# Predicted determinants of nanobody binding to a bacterial SIS domain

The target is an SIS domain-containing protein from a Phycisphaerae bacterium; the sequence used may be one domain of a longer chain. SIS domains are found in many proteins that bind or act on phosphosugars.

Target sequence: MKSHSDHSAAMTRAIEEAGRVPALMMQRVDVLSSVADLLISRLREERKVLTCGNGGSAAEASHLAEELVGRFRADRRALPAVCLCADAAALTCIANDWDYAEVFARQVEAHGAAGDVLIALSTSGRSPSIVRALERGRQRGLTTVGLLGSAGSPAQPLCDLSLTLDGLSAARVQEAHLLAIHLLLEQIDAAFAA

The binder is a nanobody, a single antibody domain that reaches its target mainly through three loops, CDR1, CDR2 and CDR3. Residues in both chains are numbered sequentially along the sequences shown.

Starting nanobody: QVQLQESGGGLVQAGGSLRLTCALSERLRFVPVMGWFRQPPGKEREFVASLYRVSGSTHYTDSVKGRFTISRDNAENTLYLQMNSLKTEDTAVYYCAANGQDEGPSEEYYYYWGQGTQVTVSS

Every structure and every binding effect described here is a computed prediction, and none has been measured.

## The binding site

The site combines a helical face of the target, running from R28 through D30, S34 and D37 to S41, with a second region formed by R138, Q156, P157 and the stretch from C159 to T164. Charged side chains are common, but V31, L38, P157 and L161 offer apolar surface between them. In the starting model, CDR1 and CDR2 cover much of the helical face, while CDR3 spans R28, Q156, S162 and R138. This nanobody is the first template, and each mutant is compared with the template current at that point.

## CDR2 over D30, CDR3 beside Q156 and R138

The first mutant carries V54T. In the template, binder V54 sits in CDR2 and rests its small apolar side chain against target D30 and S33. The mutant ranks level with the template, which stays unchanged. T54 only grazes D30, S33 and S34. Valine and threonine are similar in size, which probably explains why the exchange matters so little.

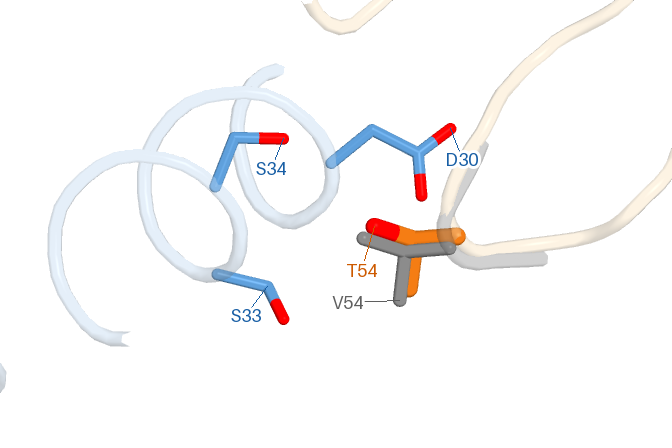
V54T beside target residues D30, S33 and S34, with the old side chain in gray, the new one in orange and the target's residues in blue. The close-ups each come from a single predicted structure, whose polar contacts are dashed; the text counts only contacts that most of the models share.

The next replacement is Y112D, in CDR3. Y112 hydrogen-bonds to target R138 and D160 and lies against R138. Predicted binding is essentially unchanged, so the template is kept. D112 forms a salt bridge with R138 but brings a like charge close to D160, and binder R27 loses its hydrogen bond to the backbone of L142. The new attraction and these costs may roughly cancel.

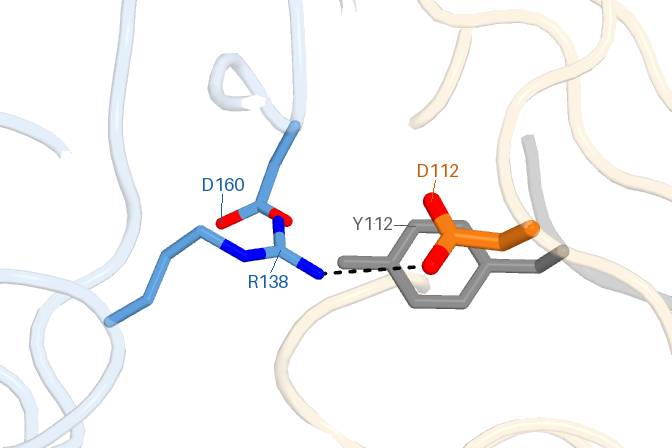
Y112D beside target residues R138 and D160.

Q101G also falls in CDR3, where the Q101 side chain hydrogen-bonds to target Q156. This mutant is predicted to bind more tightly and becomes the new template. G101 has only slight contact with V31 and S162, but neighboring E103 now hydrogen-bonds to Q156 and T164, giving up its salt bridge with R28. Glycine's small size and flexibility may let the loop settle differently, with E103 taking over at Q156.

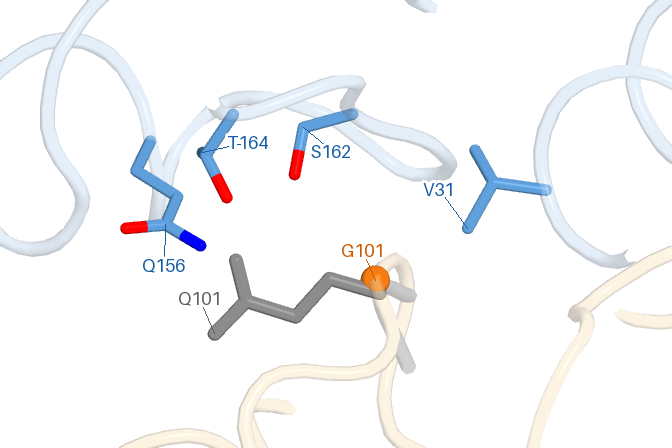
Q101G beside target residues V31, Q156, S162 and T164.

## CDR1 and CDR2 against the helical face

Two replacements come together in F30E/Y52F. F30, in CDR1, has its ring against target D37, L38 and S41, while its backbone hydrogen-bonds to S34. Y52, in CDR2, lies against D30. The double mutant ranks far lower, and the template stands. The model gives no reliable placement for either new residue, so there are no new contacts to interpret. Glutamate would put a negative charge near D37 in place of an aromatic ring, a likely problem, but the pair does not show how much each replacement contributes.

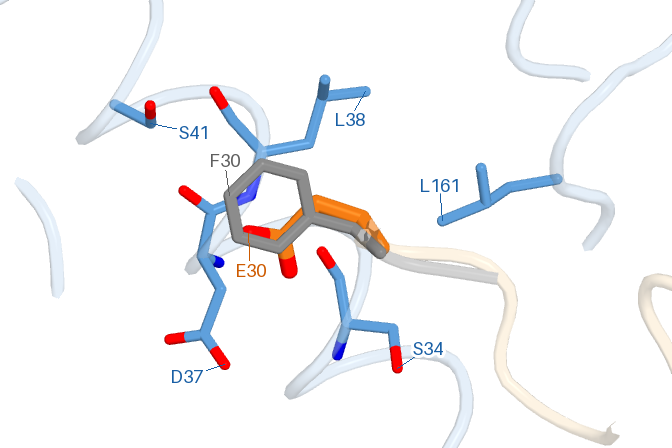
F30E laid onto the earlier design's pose, beside target residues S34, D37, L38 and S41.

S55T changes a CDR2 serine that hydrogen-bonds to target D30 through both its backbone and its side chain. The mutant performs about as well as the template in the prediction and is not carried forward. T55 keeps only light contact with D30, and Y52 no longer rests there. Elsewhere, binder E26 gains a salt bridge with R42, while D102 comes close to D30, acid against acid. These mixed changes are consistent with a neutral result, though they do not prove its cause.

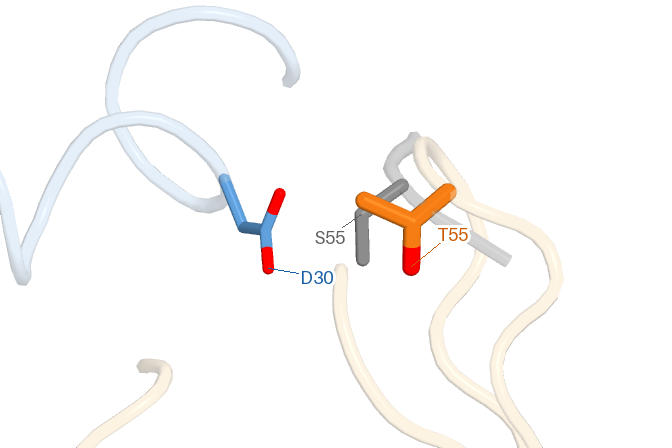
S55T beside target residue D30.

## CDR3 along S162 and P157, CDR2 at D37

In the G100S mutant, the altered residue is a CDR3 glycine whose backbone pairs with the backbone of target S162. No clear change in predicted binding follows, and the template remains. S100 preserves the backbone pairing, adds a hydrogen bond to S162 and touches D160 and L161. The added contacts bring no visible benefit, perhaps because the backbone pairing already supplies what matters here.

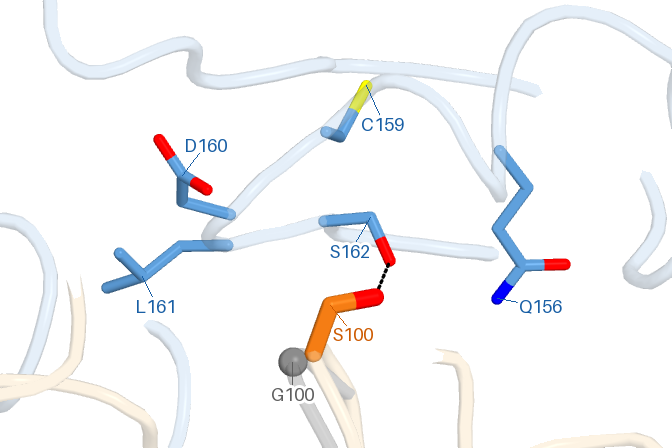
G100S beside target residues Q156, C159, D160, L161 and S162.

Y111D replaces a CDR3 tyrosine that lies across target Q156 and P157. The mutant is predicted to bind more weakly, so the template is retained. D111 has little contact with either residue. In CDR2, V54 and S55 also lose contacts with D30, although E26 gains a salt bridge with R42. The simplest inference is that a short, charged side chain cannot replace the broad aromatic surface beside proline.

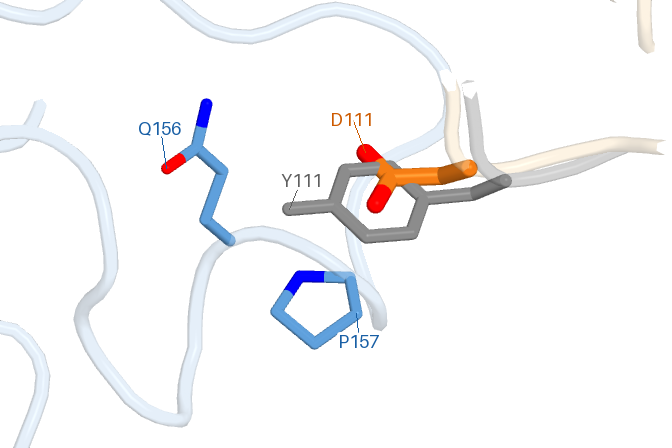
Y111D beside target residues Q156 and P157.

In R53Q, the altered side chain is a CDR2 arginine that forms a salt bridge with target D37 and hydrogen-bonds to S34. This mutant ranks far lower and is set aside. Q53 has no dependable modelled position. Glutamine is polar but uncharged, so it cannot replace the arginine's salt bridge with D37, which probably accounts for at least part of the loss.

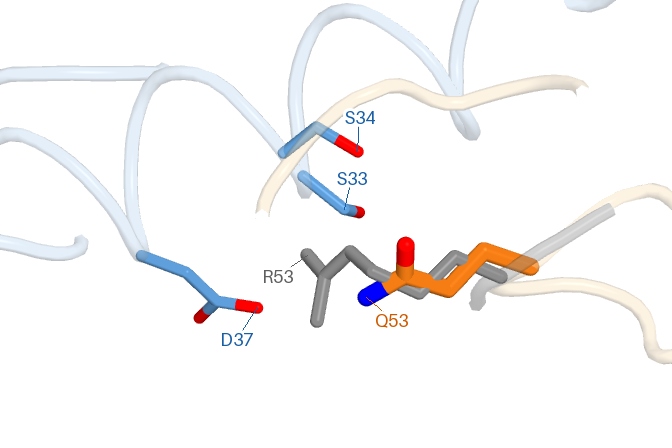
R53Q beside target residues S33, S34 and D37.

## CDR3 acids and aromatics

G100D/D102S alters two CDR3 positions at once. G100 contributes its backbone pairing with target S162; D102 forms a salt bridge with R28 and touches V31. The mutant is predicted to bind about as well as the template, which is unchanged. D100 keeps the pairing, hydrogen-bonds to Q156 and S162 and reaches L161, while S102 hydrogen-bonds to Q156. Against this, the R28 salt bridge disappears and E103 loses its hydrogen bonds to Q156 and T164. Gains and losses may offset each other, but the separate effects remain unknown.

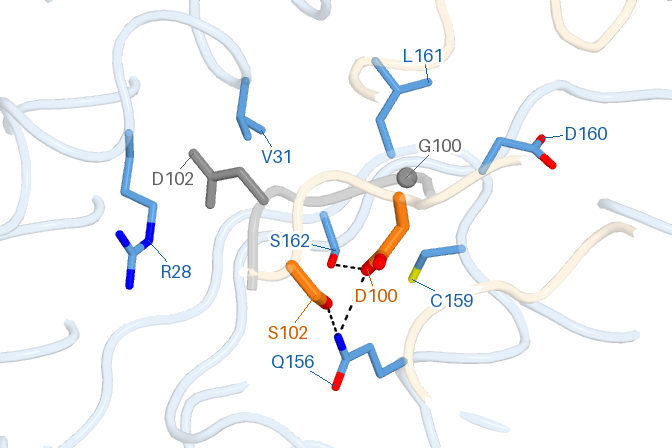
G100D/D102S beside target residues R28, V31, Q156, D160, L161 and S162.

D102L tests the second of those positions alone, with leucine in place of the aspartate that pairs with target R28 and touches V31. Again the mutant ranks alongside the template and does not replace it. L102 turns to Q156 and T164, and E103 loses its hydrogen bonds to the same two residues. The salt bridge with R28 therefore seems dispensable, perhaps because apolar contact makes up for it.

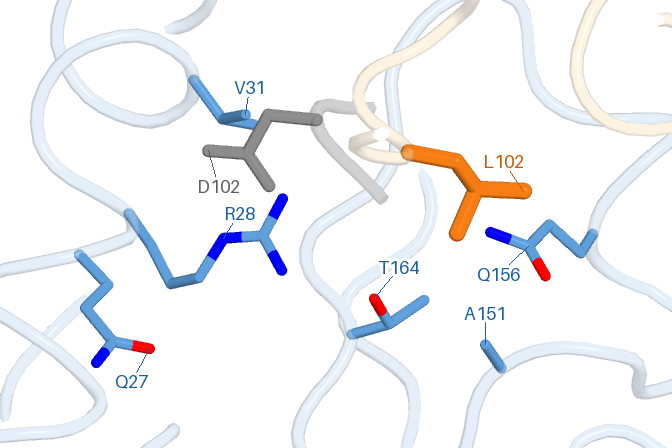
D102L beside target residues R28, V31, Q156 and T164.

Y112F returns to the CDR3 tyrosine that hydrogen-bonds to target R138 and D160. The replacement removes only its hydroxyl group. This mutant ranks higher and becomes the template. F112 now lies against R138, C159 and D160, and R27 also touches R138, even though Y52 and S55 lose contacts with D30. The aromatic ring thus appears to be worth more here than the hydroxyl's hydrogen bonds.

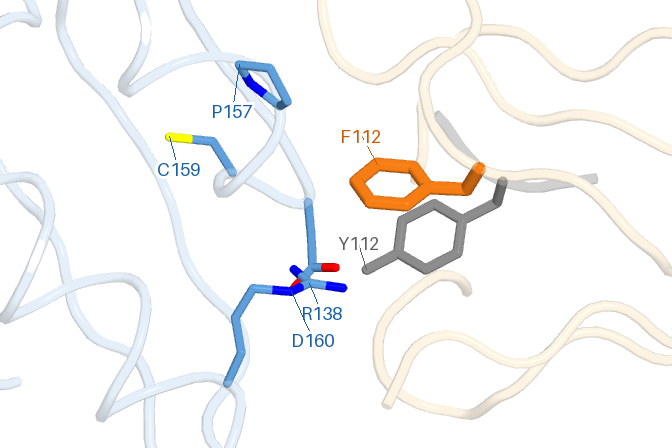
Y112F beside target residues R138, P157, C159 and D160.

## CDR2 and CDR1 around D37, L161 and D30

R53T revisits the CDR2 arginine that pairs with target D37 and hydrogen-bonds to S34. The mutant is predicted to bind more weakly, and the template is kept. T53 makes no lasting contact with the target, and F112 loses its contact with R138. Threonine is too short and has no charge with which to replace the arginine, a reading that also fits the glutamine mutant.

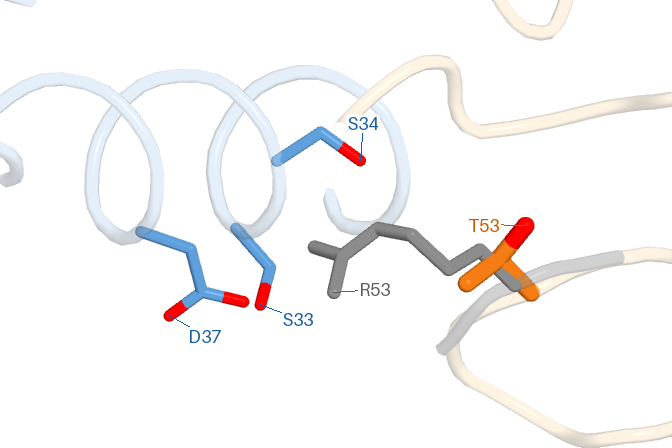
R53T beside target residues S33, S34 and D37.

P32K alters a CDR1 proline that rests on target V31, S34 and L161. Predicted binding falls sharply, leaving the template in place. K32 lies against D30 instead, and F112 loses contact with C159. A likely reason is that a long, charged lysine suits the apolar surface of V31 and L161 poorly; its nearness to acidic D30 does not make up the difference.

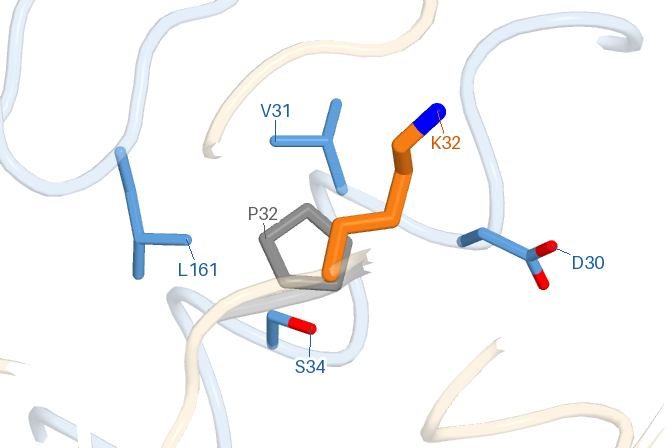
P32K beside target residues D30, V31, S34 and L161.

F30N/Y111F joins a CDR1 replacement to one in CDR3. F30 covers target D37, L38 and S41, with its backbone hydrogen-bonded to S34; Y111 lies on Q156 and P157 and hydrogen-bonds to Q156. The double mutant ranks far below the template and is not adopted. Neither new residue is placed reliably. Asparagine removes the ring at position 30, a plausible cause, but the lost tyrosine hydroxyl could also contribute.

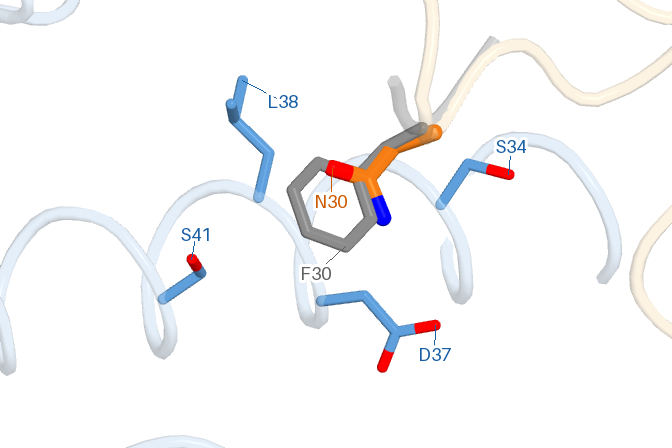
F30N beside target residues S34, D37, L38 and S41.

Y52R/V54R places two arginines in CDR2. Y52 has only marginal contact with target D30, whereas V54 rests on D30 and S33. The mutant is predicted to bind more tightly and becomes the template. R52 and R54 both form salt bridges with D30, while P32 shifts from S34 and L161 toward D30. Positive charge beside this acidic residue is the likely benefit, though the two arginines are not tested separately.

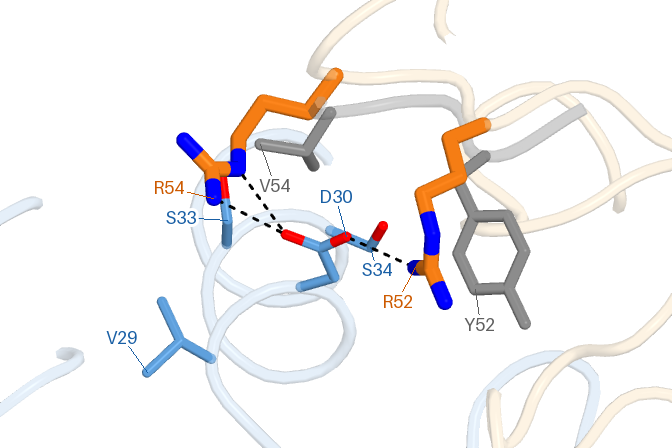
Y52R/V54R beside target residues V29, D30, S33 and S34.

This last template is the best design overall. It combines Q101G, Y112F and Y52R/V54R, is predicted to bind far more tightly than the starting nanobody, and has a confidently modelled interface.

Final nanobody: QVQLQESGGGLVQAGGSLRLTCALSERLRFVPVMGWFRQPPGKEREFVASLRRRSGSTHYTDSVKGRFTISRDNAENTLYLQMNSLKTEDTAVYYCAANGGDEGPSEEYYYFWGQGTQVTVSS

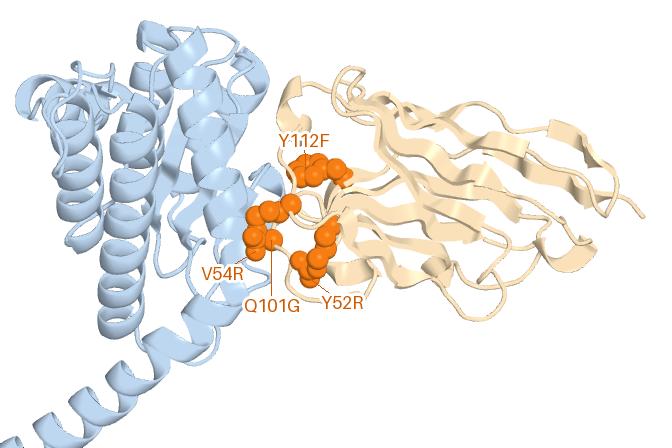
The whole final complex, with the target in pale blue, the binder in pale orange and the side chains that differ from the start as orange spheres.

## What this target wants from a binder

The predictions favor positive charge in CDR2. R53 should stay arginine to pair with target D37, since both uncharged replacements weaken predicted binding. Arginines at 52 and 54 suit D30 as a pair, while threonine at 54 or 55 changes little.

In CDR1, proline at 32 is favored over lysine. An aromatic residue at 30 looks valuable against D37, L38 and S41, but both mutants that lose it carry a second replacement, so the evidence is suggestive.

In CDR3, an aromatic residue is favored at 111 over aspartate, beside Q156 and P157, and phenylalanine is favored at 112, near R138, C159 and D160. Glycine suits 101. Positions 100 and 102 tolerate the changes tried, provided the backbone pairing with S162 remains, as it does in every mutant altered at 100. The main things to avoid are losing the charge at 53, putting lysine at 32 and trading the aromatic ring at 111 for an acid.